# Side-chain replacements in a minibinder against a Sphingomonas acetyltransferase

A tryptophan on a target loop marks one end of the binding site, which runs along neighbouring helices to a patch bearing acidic residues. The target is a GNAT acetyltransferase domain-containing protein from an unclassified Sphingomonas, and the binder is a helical protein of 63 residues.

Target sequence: MAMIPVDLPPALVAQGIALRQERDDDILFLTELYASTRAGELELLPHWTDSDKAAFVVQQFAAQRHHYRTTLTDVHFAVVEHGGQPIARLYVQLRRNAMQLIDITLRPERRGAGLGSALITAVIDSAVRRRLDVGLFVERYSAALPLYRRLGFTTLAEHDIYLEMERRQDAGQLKTAS

Starting binder: MNEKEKAKDSDKIFEKFYKEFEERYGHIDEETKKFFRKIIKLAIDNGSSPEIVEYLLRFIFPR

Structure prediction before any mutation:
Amino acid sequence: MAMIPVDLPPALVAQGIALRQERDDDILFLTELYASTRAGELELLPHWTDSDKAAFVVQQFAAQRHHYRTTLTDVHFAVVEHGGQPIARLYVQLRRNAMQLIDITLRPERRGAGLGSALITAVIDSAVRRRLDVGLFVERYSAALPLYRRLGFTTLAEHDIYLEMERRQDAGQLKTAS
Amino acid sequence: MNEKEKAKDSDKIFEKFYKEFEERYGHIDEETKKFFRKIIKLAIDNGSSPEIVEYLLRFIFPR
Repeated sequence: MAMIPVDLPPALVAQGIALRQERDDDILFLTELYASTRAGELELLPHWTDSDKAAFVVQQFAAQRHHYRTTLTDVHFAVVEHGGQPIARLYVQLRRNAMQLIDITLRPERRGAGLGSALITAVIDSAVRRRLDVGLFVERYSAALPLYRRLGFTTLAEHDIYLEMERRQDAGQLKTAS
Repeated sequence: MNEKEKAKDSDKIFEKFYKEFEERYGHIDEETKKFFRKIIKLAIDNGSSPEIVEYLLRFIFPR
């Protein structure tokens, strides 16, 4: 099995948090997880039946999953577990000069309690140990933007509905007047 | 609008969106094109703006 390039801190491991490779039998979990991120946008389709909305989301996730697997290389598709139960996806890609955080998505009931921050910090720490910057794309109006900025990410560019952000590996170093 | 007219409108709207989408994201494979056609037709059938559906399809390609 390929090693996921993210080392969880001992505190998370002690709580029963673990990372593993995604498996084919995760598909129902991953689809539900994706759907949980699209609820607001589905309100833009008021005349659609619940069945049509569900079918749209299932197919949209399948298209995203296909896209990631056919166009990206060196991606680790991880599932985050708590006590053996899947609670999040955490996708990272090793690039020449950066670790790219492709996706981090938690089940709704696991949000807002610091787990997302801890997982992103684990990604940052793992990248720093590898002497890599961290890159990501985040939806323009994501609630996560203040967290990324607090963790030292800055916006490099805007690409359609996404912001391209980067955290340089030396972002925490003391600066002198230059 | 009858089903035949909706099908013609769906094809015209798909071709417009595919052209704009291709300029932004490059060539997309045939499986994804089939999905786009299906979803645009569904939008027309349900009286939704095809532009809203096109916007939602962008979440497939977050870069």

All structures and binding effects here are computed from a model of the interface, and none is measured. Each design makes one replacement in the parent, the best binder so far.

## I60->T

Binder I60, in helix 3, packs against target Q60, A63 and Q64. The model predicts that binding improves with threonine. T60 keeps these contacts and hydrogen-bonds to Q60, with a backbone hydrogen bond to Q64. A small hydroxyl side chain probably suits these glutamines better than a hydrocarbon does. This design becomes the parent.

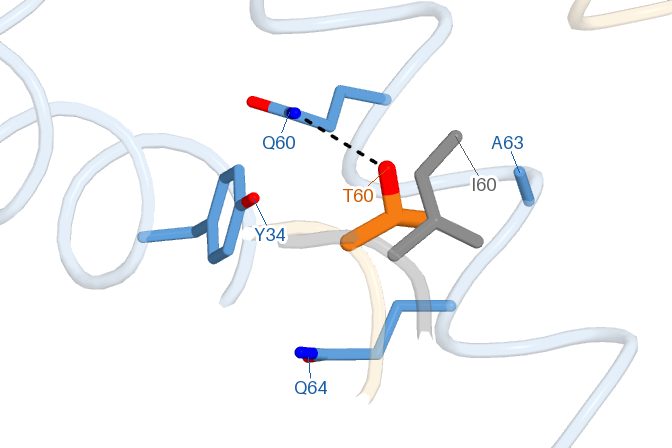
I60->T beside target Q60, A63 and Q64, with the old side chain gray, the new one orange and target residues blue. Each close-up shows one of several predicted models, with close polar atoms joined by dashes; the text follows the consensus of the predictions, so the two can differ.

## L56->Q

Binder L56, in helix 3, rests on target E41, L45 and F56 and makes a backbone hydrogen bond to Q60. The glutamine variant is expected to lose much of its affinity. No reliable pose emerges, plausibly because an amide is poorly suited to burial against leucine and phenylalanine. L56 stays.

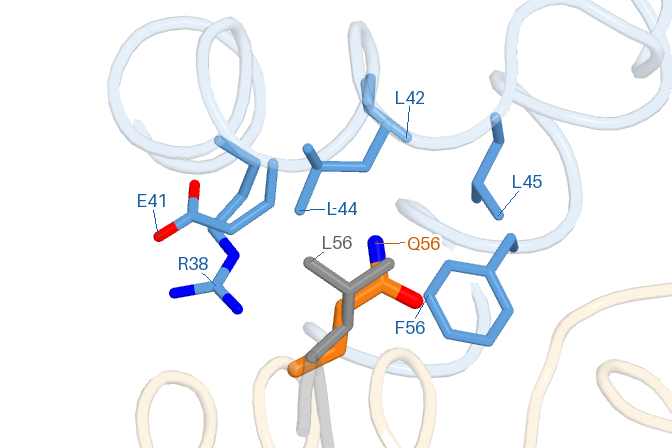
L56->Q near target E41, L45 and F56.

## D29->R

Binder loop residue D29 touches and hydrogen-bonds to target H66. With arginine, the binder is predicted to engage the target far less readily, and its placement becomes uncertain. A long cation probably cannot stand in for a short hydrogen-bond acceptor beside the histidine. D29 stays.

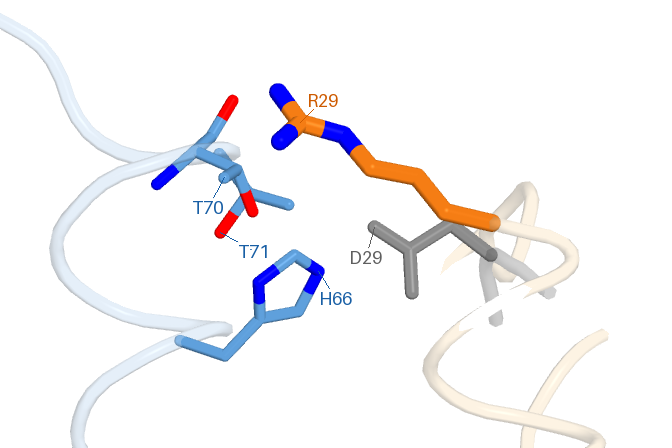
D29->R, overlaid on the parent's pose, near target H66, T70 and T71.

## F59->Y

Binder F59, in helix 3, lies against target R38, E41, E139 and I161, with a backbone hydrogen bond to Y162. Given tyrosine here, the parent remains the better predicted binder. Y59 keeps the packing but loses the hydrogen bond, and its hydroxyl appears to gain nothing from the charged neighbours. The replacement is dropped.

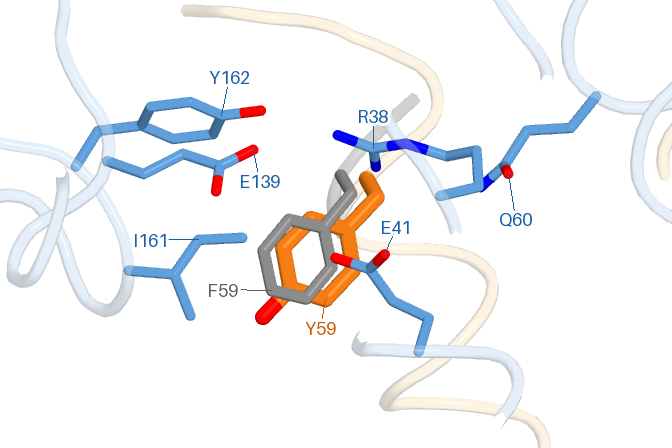
F59->Y among target R38, E41, E139, I161 and Y162.

## L56->F

Phenylalanine replaces the binder leucine that contacts target E41, L45 and F56. The computed binding is much worse, with no dependable pose. Together with the glutamine result, this suggests that the position needs both leucine's nonpolar character and its shape. L56 stays.

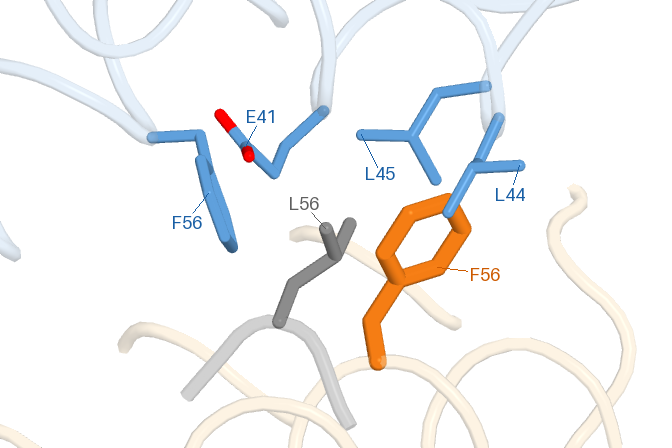
L56->F, overlaid on the parent's pose, near target E41, L45 and F56.

## L42->V

Binder L42, in helix 2, contacts target W48, D52, A55 and F56. Modelled binding declines with valine. V42 reaches only W48 and D52, while binder I39 and A43 also lose contacts. The shorter side chain probably underfills the space beside target F56. L42 stays.

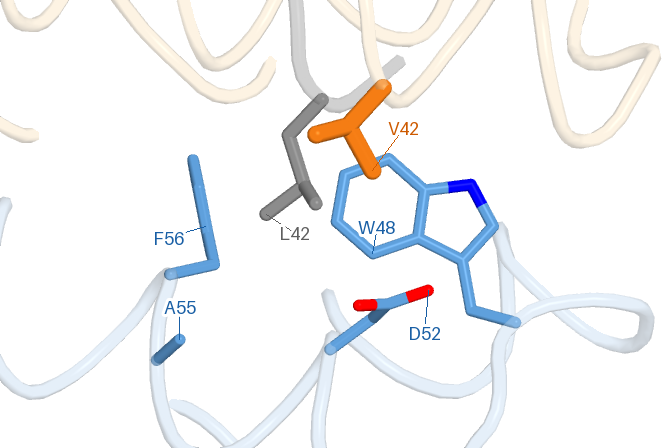
L42->V beside target W48, D52, A55 and F56.

## R58->E

Binder R58, in helix 3, packs on target D160 and I161, with a salt bridge to D160 and a backbone hydrogen bond to Y162. The glutamate variant is expected to keep roughly the parent's affinity. E58 retains only the I161 contact, while binder R63 picks up target H159. The salt bridge therefore seems dispensable, but the parent is kept.

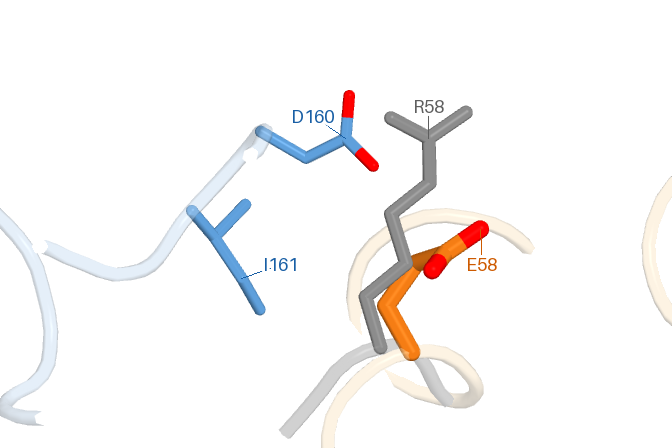
R58->E beside target D160 and I161.

## A43->W

Binder A43, in helix 2, sits against target W48. With tryptophan, the binder is predicted to associate far less readily, and the model finds no convincing complex. There is probably no room for an indole where a methyl group fits. A43 stays.

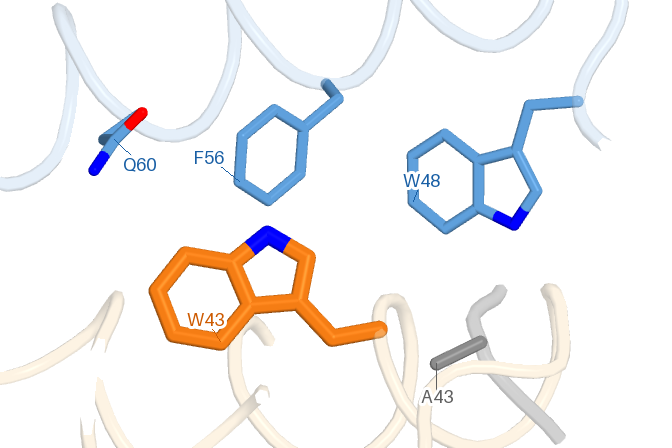
A43->W near target W48, F56 and Q60.

## Y55->W

Binder Y55, in helix 3, spans target L44 and I161. In the model, the parent outperforms the tryptophan variant. W55 touches L44 and E41 but leaves I161, so it may trade a hydrophobic partner for a less suitable charged one. Y55 stays.

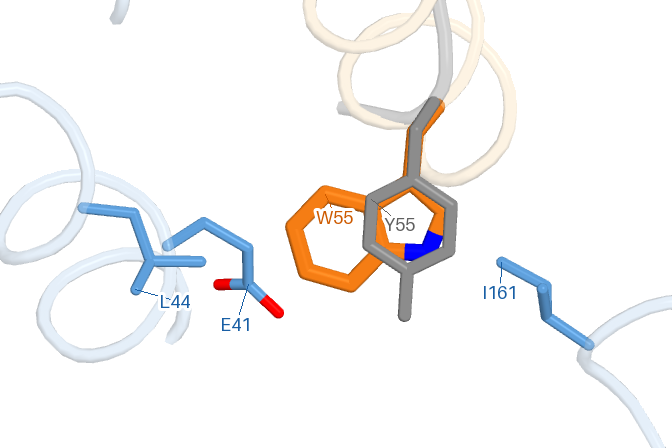
Y55->W among target E41, L44 and I161.

## T32->Y

Binder T32, in helix 2, only grazes target H66. Tyrosine makes the predicted binding worse. Y32 reaches target A63, but binder E31 loses target H66, and the contacts of binder F35 and I39 shift. The ring probably disturbs how the helix sits. T32 stays.

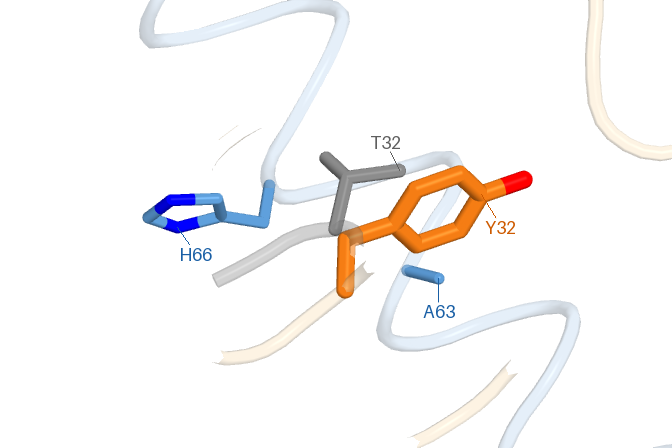
T32->Y near target A63 and H66.

## I39->S

Binder I39, in helix 2, packs against target F56, Q59 and Q60. Per the model, serine leaves binding about level. S39 still touches F56 and makes a backbone hydrogen bond to Q59. Elsewhere, new backbone hydrogen bonds to target R38 and H67 may offset lost contacts with W48, L44 and D160. The parent is kept.

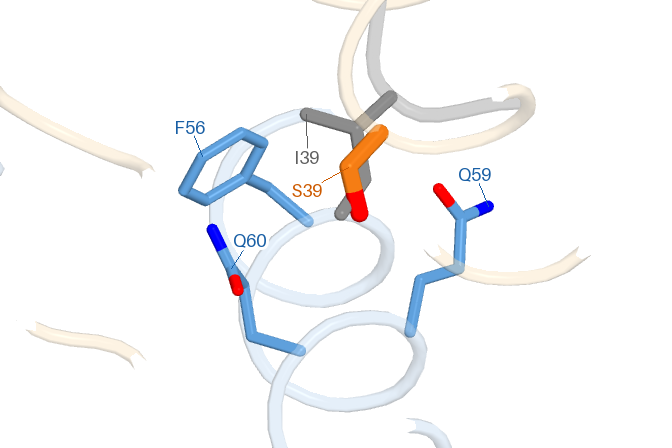
I39->S beside target F56, Q59 and Q60.

## N46->H

Binder N46, in helix 2, leans on target W48 and hydrogen-bonds to D52. The histidine variant is expected to lose affinity. H46 keeps both interactions and adds packing on D52 and a backbone hydrogen bond to target H47, while binder R58 stops packing on target D160. These contacts do not readily explain the decline. N46 stays.

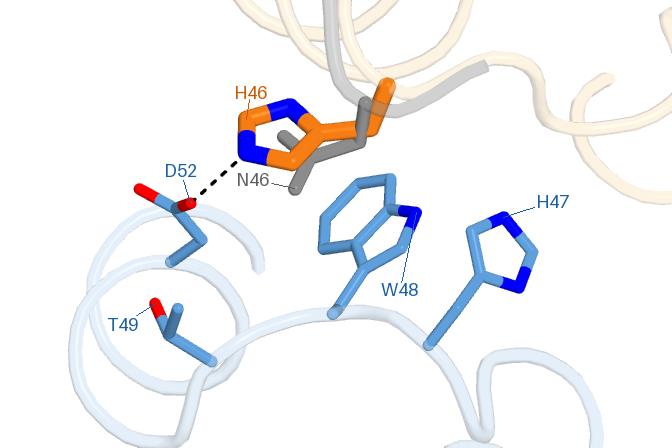
N46->H near target H47, W48 and D52.

## F59->R

Arginine replaces the binder phenylalanine lying among target R38, E41, E139 and I161. The binder is now predicted to engage the target far more readily. R59 forms salt bridges with E41 and E139, hydrogen-bonds to the T37 backbone and still packs on I161. Binder F21 and Y25 also gain contact with target T71. Pairing with the glutamates, which neither aromatic residue can do by charge, probably outweighs the like charge of nearby R38. This design becomes the parent.

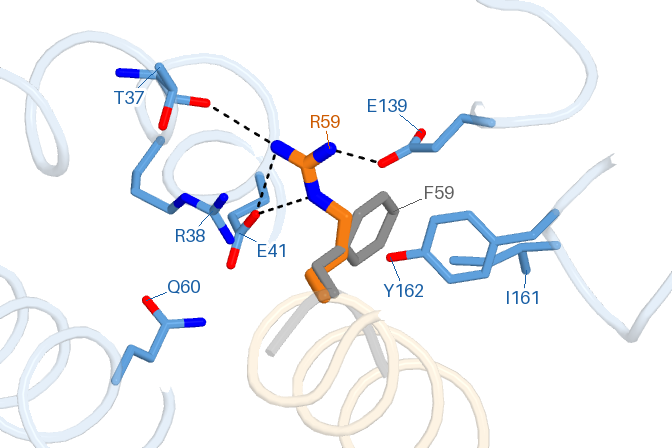
F59->R among target T37, R38, E41, E139 and I161.

## S48->T

Binder loop residue S48 lightly brushes target L45 and W48. With threonine, the parent is by far the better predicted binder. T48 hydrogen-bonds to W48, but binder Y55 loses target L44 and binder R59 loses its backbone hydrogen bond to target R38. The added methyl may displace helix 3, though the contacts hardly account for so large an effect. S48 stays.

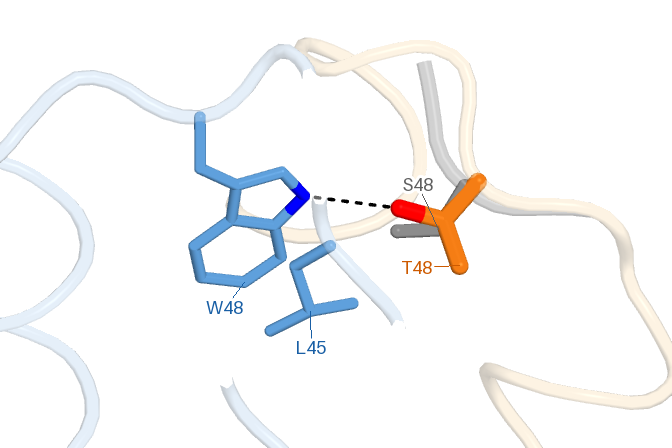
S48->T beside target L45 and W48.

## I39->L

Leucine replaces the binder isoleucine facing target F56, Q59 and Q60. The computed binding is better. L39 touches the same residues, and binder R59 no longer packs on target E41, though their salt bridge remains. The contacts do not explain the gain. Since serine is tolerated here, leucine's shape or helix preference may matter more than bulk. The replacement is kept.

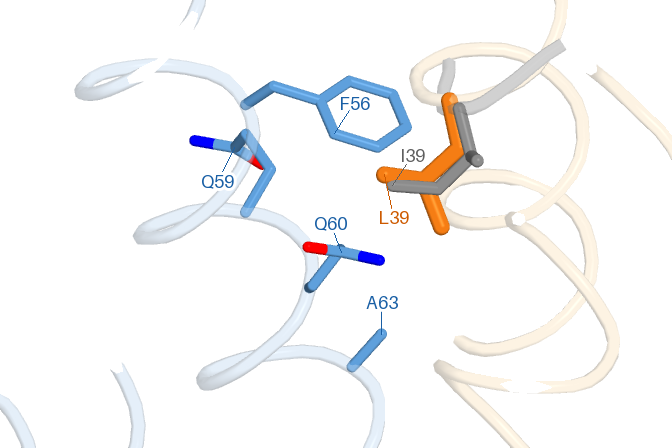
I39->L beside target F56, Q59 and Q60.

## What the predictions favor

The best design combines I60->T, F59->R and I39->L. It has a confidently modelled interface and is predicted to bind far better than the starting binder.

Final binder: MNEKEKAKDSDKIFEKFYKEFEERYGHIDEETKKFFRKLIKLAIDNGSSPEIVEYLLRRTFPR

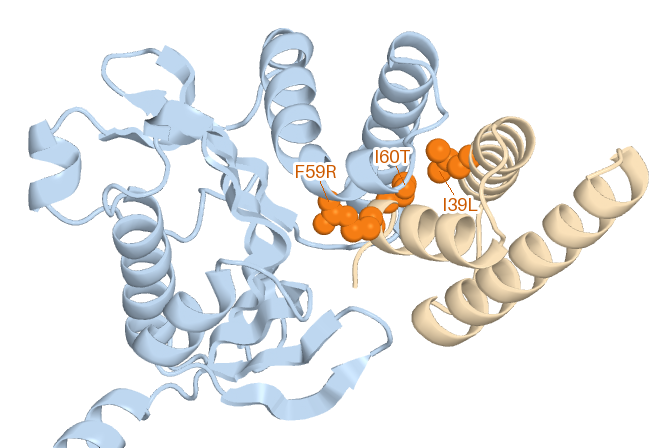
The final complex, with the target pale blue, the binder pale orange and the replaced side chains as orange spheres.

The predictions favor arginine at binder position 59, between target E41 and E139, and threonine at 60, against target Q60. Around target F56 they favor leucine at binder positions 39, 42 and 56, with 56 tolerating neither glutamine nor phenylalanine. Beside target W48, they favor the compact binder residues A43, N46 and S48. Binder D29 suits target H66, and binder Y55 spans target L44 and I161. The charge at binder position 58 appears to matter little.

The replacements to avoid are larger aromatic side chains at binder positions 32, 43, 46, 55 and 56, tyrosine at 59, arginine at 29, valine at 42 and threonine at 48. Overall, the model favors a close fit at the nonpolar patches and complementary polar groups at the target's glutamines and paired glutamates.